Nanobody design against a DUF86 domain-containing protein

Target sequence: MRRSRSIDLLQDILDFIDRIEAWSPNAAVRDSDVDEKTLYAVLHALQHIGEAISRLPKDVTDLAPEIPWARIRAMRNLIAHDYAGVDATIVWKTVRERLPELRISVMSMIDRLGQD

Starting nanobody, numbered sequentially along the chain: QVQLVESGGGLVQPGGSLRLSCAASGSDVEDLVVGWYRQAPGEQRESVASMAPLGITVYADSVKGRFTISRDNAKNTVALQMNSLKPEDTAVYYCHALLDDGKGKTDYWGQGTQVTVSS

A model of the two together, with the target as the first chain:
Amino acid sequence: MRRSRSIDLLQDILDFIDRIEAWSPNAAVRDSDVDEKTLYAVLHALQHIGEAISRLPKDVTDLAPEIPWARIRAMRNLIAHDYAGVDATIVWKTVRERLPELRISVMSMIDRLGQD
Amino acid sequence: QVQLVESGGGLVQPGGSLRLSCAASGSDVEDLVVGWYRQAPGEQRESVASMAPLGITVYADSVKGRFTISRDNAKNTVALQMNSLKPEDTAVYYCHALLDDGKGKTDYWGQGTQVTVSS
Repeated sequence: MRRSRSIDLLQDILDFIDRIEAWSPNAAVRDSDVDEKTLYAVLHALQHIGEAISRLPKDVTDLAPEIPWARIRAMRNLIAHDYAGVDATIVWKTVRERLPELRISVMSMIDRLGQD
Repeated sequence: QVQLVESGGGLVQPGGSLRLSCAASGSDVEDLVVGWYRQAPGEQRESVASMAPLGITVYADSVKGRFTISRDNAKNTVALQMNSLKPEDTAVYYCHALLDDGKGKTDYWGQGTQVTVSS
């Protein structure tokens, strides 16, 4: 396993989470408060998060079995296929509820990989 | 191995409604991209509606506002509610699932159910 490559991918995930949170602060509580350009930027960032996740080796993703890796891959696959059809309400719910949990787990994974 | 079995097709008048159901086994529908495709005679199979985890959905332009995809995680089923049906909706409807296990993507298909819209 290449630890430094995996840390770079995990850092990329954190960077995209930071971008999403900067673009869509508390206004993301309701989809009517966010314009279409911001929605598409968030979808783009979510797609990049999913791509980075798909490149992580299994021994790295096994460090955090609490993360629903398969569901994140499925979400990325659908978003990559058709941005225009995506329900904005569900996107904002995902951002509010799932990204904080993902951030915590990814930070823990980086720490564990860095201790050797 | 994912297995998909469709039901609910039939003959209906224009403006009518049908509800298709797809029973899945071998994997949980909440972990997959699931959806519906259709194929009319002499035509290519086309995507109608798809759903990813957490309810993210995509619809073909021709069915937006008339069709609704949903899933029931407890029954492990996917449904397509079809309202305001038109003769152009006549086709065999196929349930579809995409499994991405991190190493590859596999498409699974049901055998199809006929929907006929005619006066």

All structures and outcomes here are computed rather than measured, so read every effect on binding as a prediction.

1. Val58His, in the binder's CDR2, is predicted to weaken binding. Neither the starting design nor the mutant has a reliable placement on the target, so contacts cannot explain the result. The starting design remains the parent.

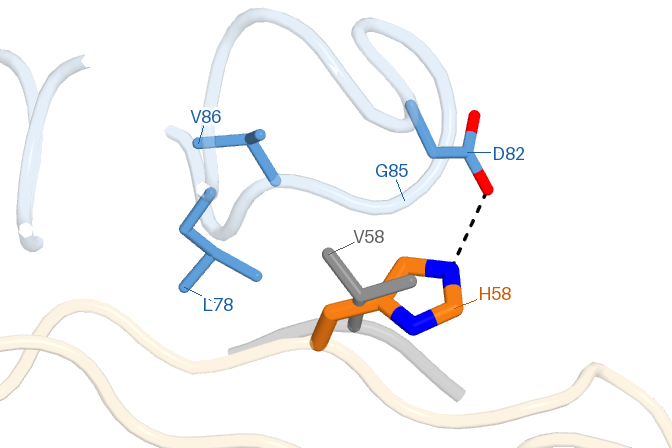
Val58His, with the old side chain in gray, the new one in orange, and target Leu78, Asp82, Gly85 and Val86 in blue. The close-ups each come from a single predicted structure, whose polar contacts are dashed; the discussion ignores those that don't recur across predictions.

2. Val58Ile is computed to be unfavorable. The side chain stays hydrophobic and grows by one carbon, but the binder's placement is still uncertain and offers no structural explanation.

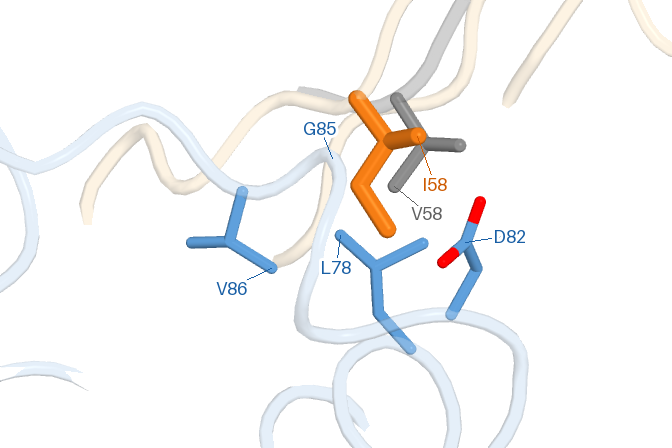
Val58Ile, with target Leu78, Asp82, Gly85 and Val86.

3. With Glu30Trp in CDR1, the modelled interaction gets weaker. A large aromatic ring replaces a negative charge, and without a settled binding mode it is unclear which change matters.

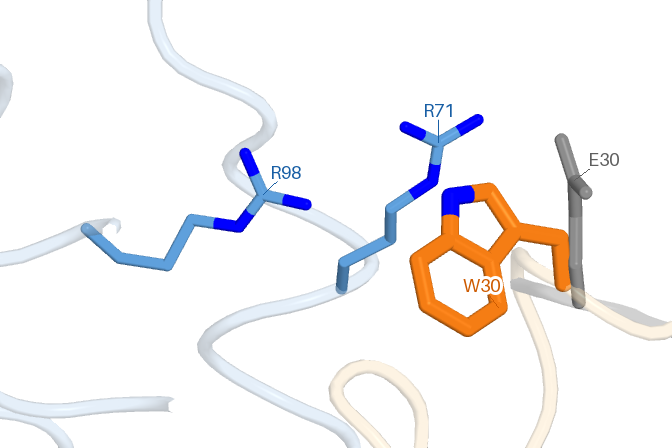
Glu30Trp, with target Arg71 and Arg98.

4. Asp100Gln, in CDR3, is predicted to weaken binding. A longer, neutral amide replaces the carboxylate. Again no contacts can be trusted, and the starting design is kept.

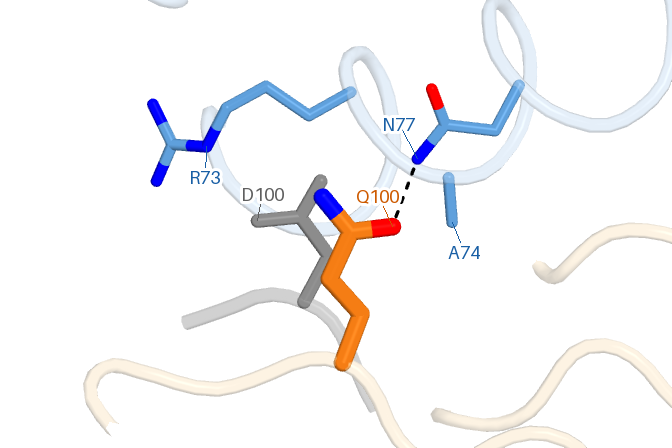
Asp100Gln, with target Arg73, Ala74 and Asn77.

5. Val34Thr + Pro53Tyr is predicted to strengthen binding and becomes the parent. The binder now takes a defined position, with Tyr53 in CDR2 lying against target Pro68, Arg71 and Ile72. Thr34 in CDR1 makes no consistent contact. The broad tyrosine ring plausibly anchors the loop, although neither mutation is tested alone and the credit cannot be assigned.

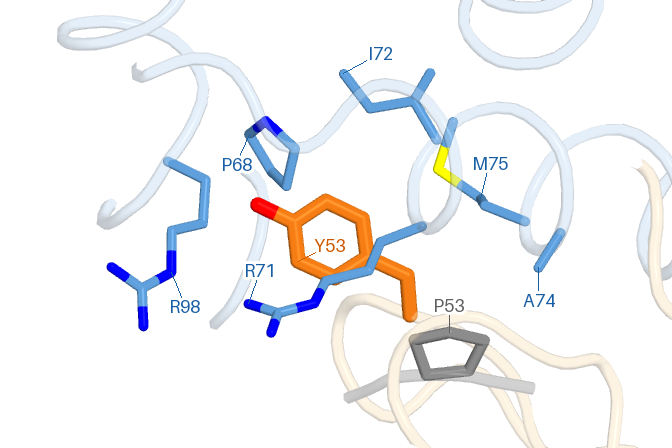
Pro53Tyr, with target residues including Pro68, Arg71, Ile72 and Arg98.

6. Thr57Ser, in CDR2, makes the modelled interaction much stronger and is carried forward. Thr57 has a backbone hydrogen bond to target Asp87 and rests on Ile90, whereas Ser57 pairs with the backbone of target Thr89. Binder Tyr53 now reaches target Arg98, and binder Leu54 gains packing with target Leu46 and a backbone bond to Val91. Binder Val58 leaves target Asp82 and Gly85. The gain probably reflects this realignment of CDR2 along the target strand more than the serine side chain itself.

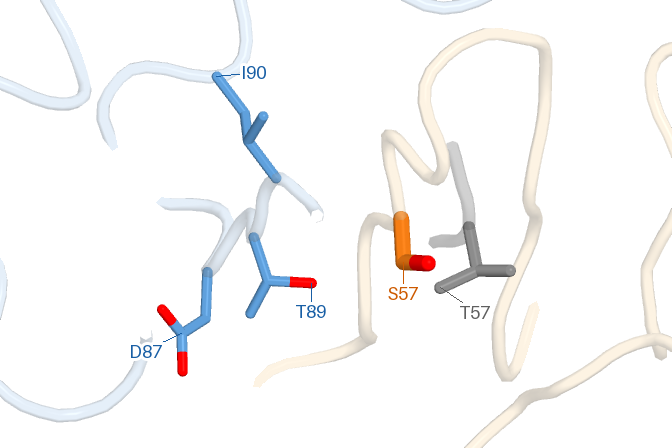
Thr57Ser, with target Asp87, Thr89 and Ile90.

7. Val58Tyr is computed to be strongly unfavorable. Valine sits among the nonpolar target residues Leu78, Val86 and Ala88, while tyrosine lies against Asp82 and Gly85. Binder Tyr53 also loses target Arg98, and binder Leu54 loses target Leu46 and Met75. The ring seems too large for the valine's site, unseating the neighboring loop.

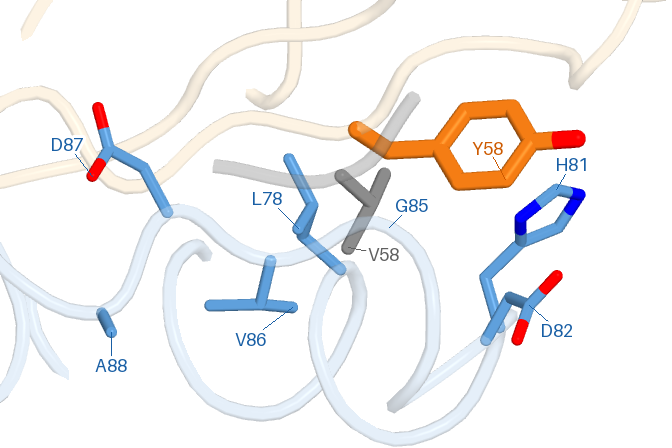
Val58Tyr, with target residues including Leu78, Asp82, Gly85, Val86 and Ala88.

8. With Val58Ile + Tyr59Arg in CDR2, the modelled interaction gets stronger, and both mutations are kept. Ile58 holds target Leu78 and Ala88, though not Val86. Arg59 preserves the tyrosine's backbone bond to target Asp87 and adds a salt bridge to it. Binder Ser57 gains a hydrogen bond to target Thr89, and framework Asp61 meets target Gly85 through packing and a backbone bond. Charge pairing is a plausible contributor, but it is not isolated. Val58Ile alone is unfavorable in the starting design, so either its setting matters or Arg59 offsets its cost.

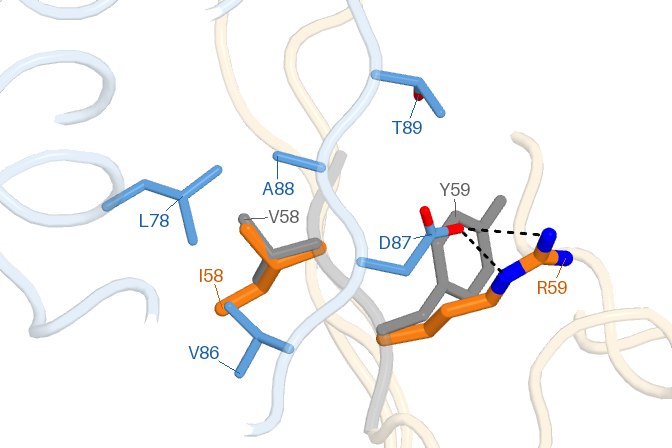
Val58Ile + Tyr59Arg, with target Leu78, Val86, Asp87, Ala88 and Thr89.

9. Ala52Val + Arg59Met is predicted to weaken binding greatly. In the parent, Ala52 of CDR2 fits against target Ala74 and Leu78, and binder Arg59 pairs with target Asp87. The mutant can no longer be placed reliably. Valine may crowd the helix, and methionine cannot form a salt bridge, so either or both could be responsible.

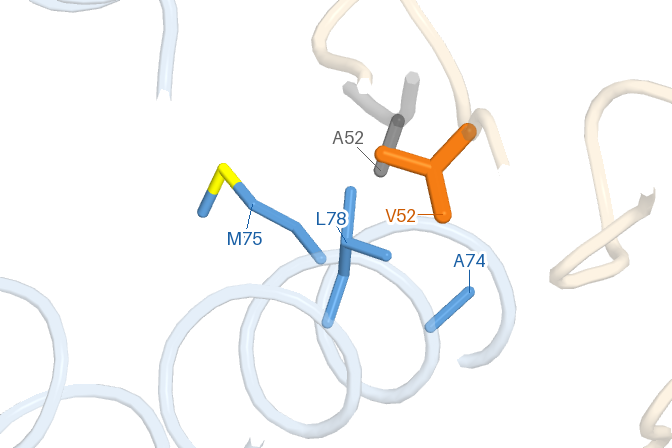
Ala52Val, with target Ala74, Met75 and Leu78.

10. Asp100Gln, made this time on the current parent, is computed to be highly unfavorable. Asp100 lies against target Arg73, engaging it through a salt bridge and a backbone hydrogen bond, and also hydrogen-bonds to target Asn77. With glutamine, no dependable binding mode remains. An amide can still form hydrogen bonds, which suggests that the charge or the shorter reach of aspartate matters.

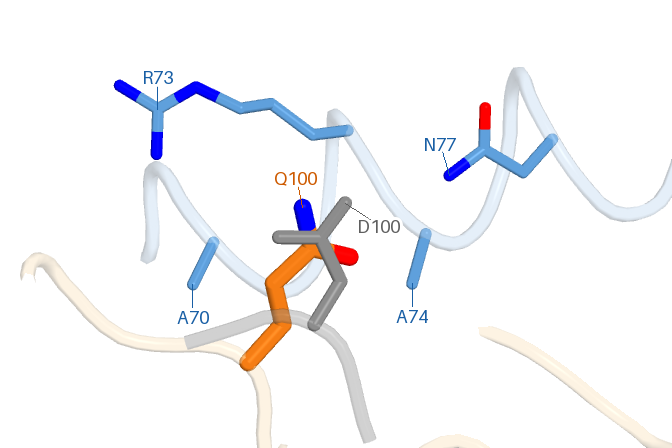
Asp100Gln, with target Ala70, Arg73, Ala74 and Asn77.

11. Ile58Trp leaves the modelled interaction much weaker. Tryptophan keeps target Leu78 but trades Ala88 for Asp82 and Gly85, hydrogen-bonding to the Asp82 backbone. Binder Leu54 loses target Leu46 and Met75, binder Ile56 moves from target Leu43 to Ile90 and Thr94, and binder Ser57 gains a backbone bond to target Asp87. As with tyrosine, bulk appears to displace CDR2, at a cost the new contacts do not repay.

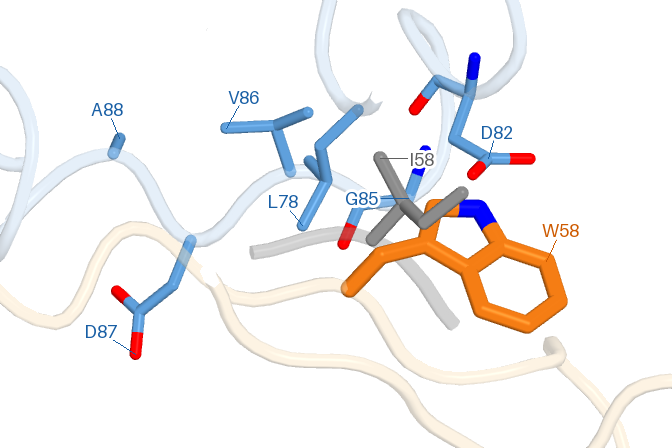
Ile58Trp, with target residues including Leu78, Asp82, Gly85 and Ala88.

12. Ser57Ile + Arg59Tyr is predicted to weaken binding sharply, and the binder's position becomes uncertain. Isoleucine lacks the hydroxyl that serine can offer target Thr89, and tyrosine gives up the salt bridge to target Asp87. Earlier parents hold a defined position with Tyr59, which casts suspicion on the bulkier Ile57, though the pair does not separate the effects.

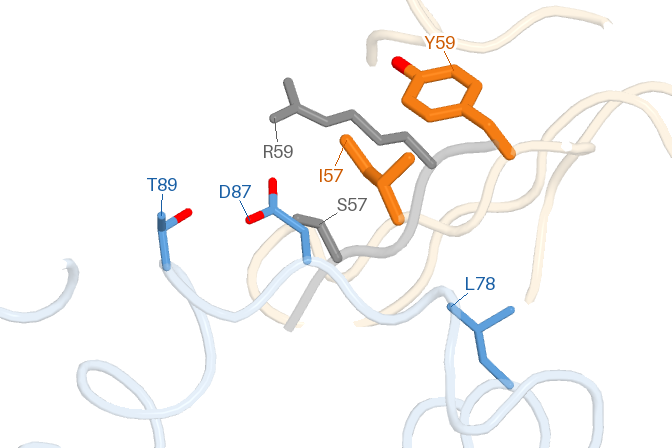
Ser57Ile + Arg59Tyr, with target Leu78, Asp87 and Thr89.

13. Ser50Glu, in CDR2, is computed to be very unfavorable. Serine only grazes target Leu78, and glutamate makes little contact with Leu78 and His81. The larger changes lie elsewhere: binder Ser57 swaps its bonds to target Thr89 for a backbone bond to Asp87, and binder Ile58 leaves target Ala88 for Asp82. The longer, charged side chain probably pushes the strand out of register. A new salt bridge from binder Asp28 to target Arg71 does not compensate.

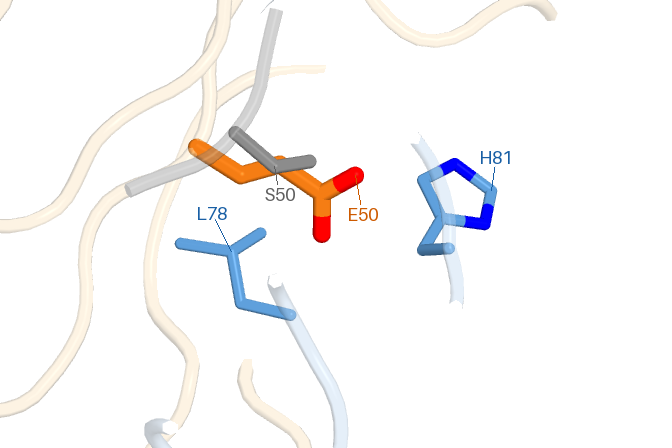
Ser50Glu, with target Leu78 and His81.

14. With Ile58Arg, the modelled interaction gets much weaker. Arginine retains target Leu78 but moves from Ala88 to Gly85 and Asp82, forming a salt bridge with the latter. Binder Ser57 switches backbone partners from target Thr89 to Asp87, while binder Leu54 and Ile56 lose target Met75 and Leu78, respectively. The charge pair seems to be worth less than the register and hydrophobic packing it replaces.

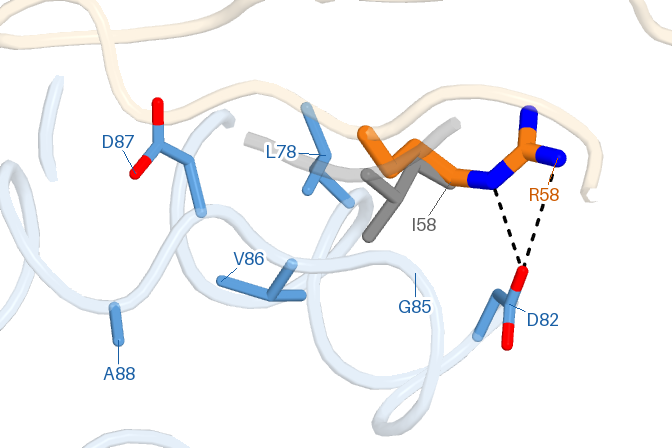
Ile58Arg, with target residues including Leu78, Asp82, Gly85 and Ala88.

15. Ser57Thr is computed to be favorable, and this mutant becomes the parent. Threonine keeps the backbone pairing with target Thr89 but loses serine's additional hydrogen bond there. Binder Ile58 gains target Tyr83 and Val86, and binder Asp61 bonds to the backbone of target Asp87. This undoes the mutation in mutant 6 without restoring the old alignment. Perhaps Ile58 and Arg59 now hold the register, letting the strand benefit from threonine's preference for an extended backbone.

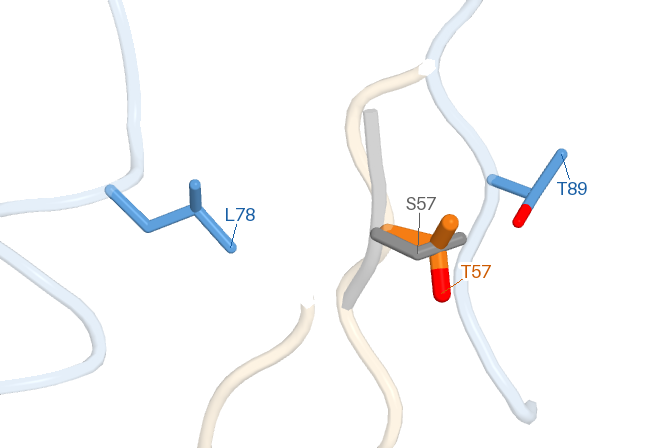
Ser57Thr, with target Leu78 and Thr89.

16. Ser50Tyr is predicted to weaken binding. Like serine, tyrosine only brushes target Leu78, while binder Ala52 loses target Ala74 and binder Ile56 loses target Leu78. Taken with the glutamate mutant, this suggests that a larger side chain here disturbs its neighbors without adding useful contact.

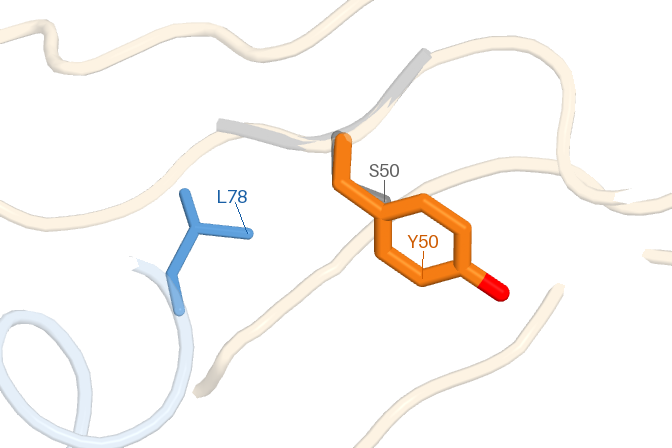
Ser50Tyr, with target Leu78.

17. Tyr53Leu + Arg59Trp makes the modelled interaction far weaker, with no reliable placement of the binder. Leucine may be unable to span target Pro68, Arg71, Ile72 and Arg98 as tyrosine does, and tryptophan cannot replace the salt bridge to target Asp87. The share of each mutation is unknown.

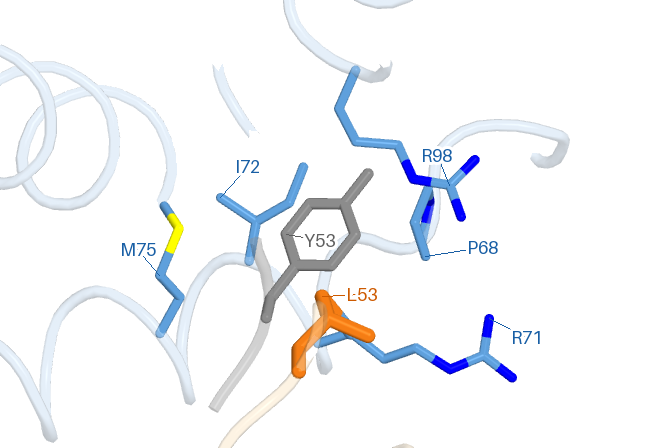
Tyr53Leu, with target Pro68, Arg71, Ile72, Met75 and Arg98.

The best design is mutant 15, which differs from the start by Val34Thr + Pro53Tyr + Val58Ile + Tyr59Arg, with position 57 back at threonine. It is predicted to bind far more strongly than the starting design, through a confidently modelled interface.

Final sequence: QVQLVESGGGLVQPGGSLRLSCAASGSDVEDLVTGWYRQAPGEQRESVASMAYLGITIRADSVKGRFTISRDNAKNTVALQMNSLKPEDTAVYYCHALLDDGKGKTDYWGQGTQVTVSS

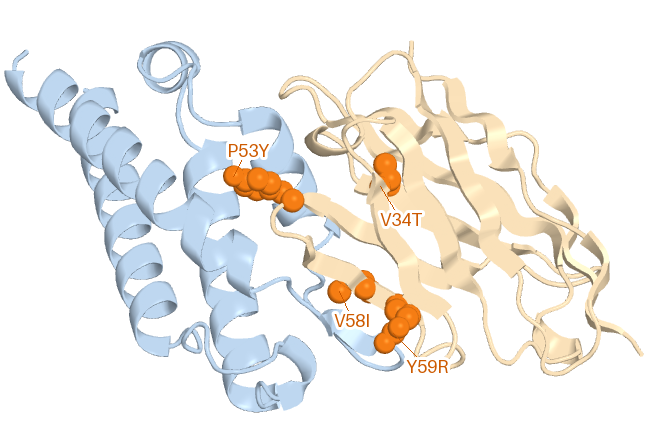
The final complex, with the target in pale blue, the binder in pale orange and side chains that differ from the start as orange spheres.

The predictions favor an interface built around a hydrophobic CDR2. Small Ala52 fits against target Ala74 and Leu78, and aromatic Tyr53 covers target Pro68, Arg71, Ile72 and Arg98. Binder Leu54 and Ile56, neither of them varied, pack into a nonpolar surface that includes target Leu43, Leu46 and Met75.

They also favor a particular strand register, in which binder positions 57, 59 and 61 pair with the backbones of target Thr89, Asp87 and Gly85. Position 57 suits serine or threonine, depending on its neighbors. Position 58 suits a compact, branched isoleucine or valine, and arginine at 59 complements target Asp87, as does binder Lys64. Around this core, acidic side chains meet the target's arginines: binder Glu30 and Asp31 pair with Arg71, and binder Asp100 with Arg73.

The models argue against large side chains at binder position 58, replacing Ser50 with something bulkier, and neutralizing Asp100. Every replacement of Arg59 also fares poorly, though always alongside another mutation. New contacts with target Asp82 are a warning sign, since they repeatedly accompany a displaced CDR2 and much weaker predicted binding.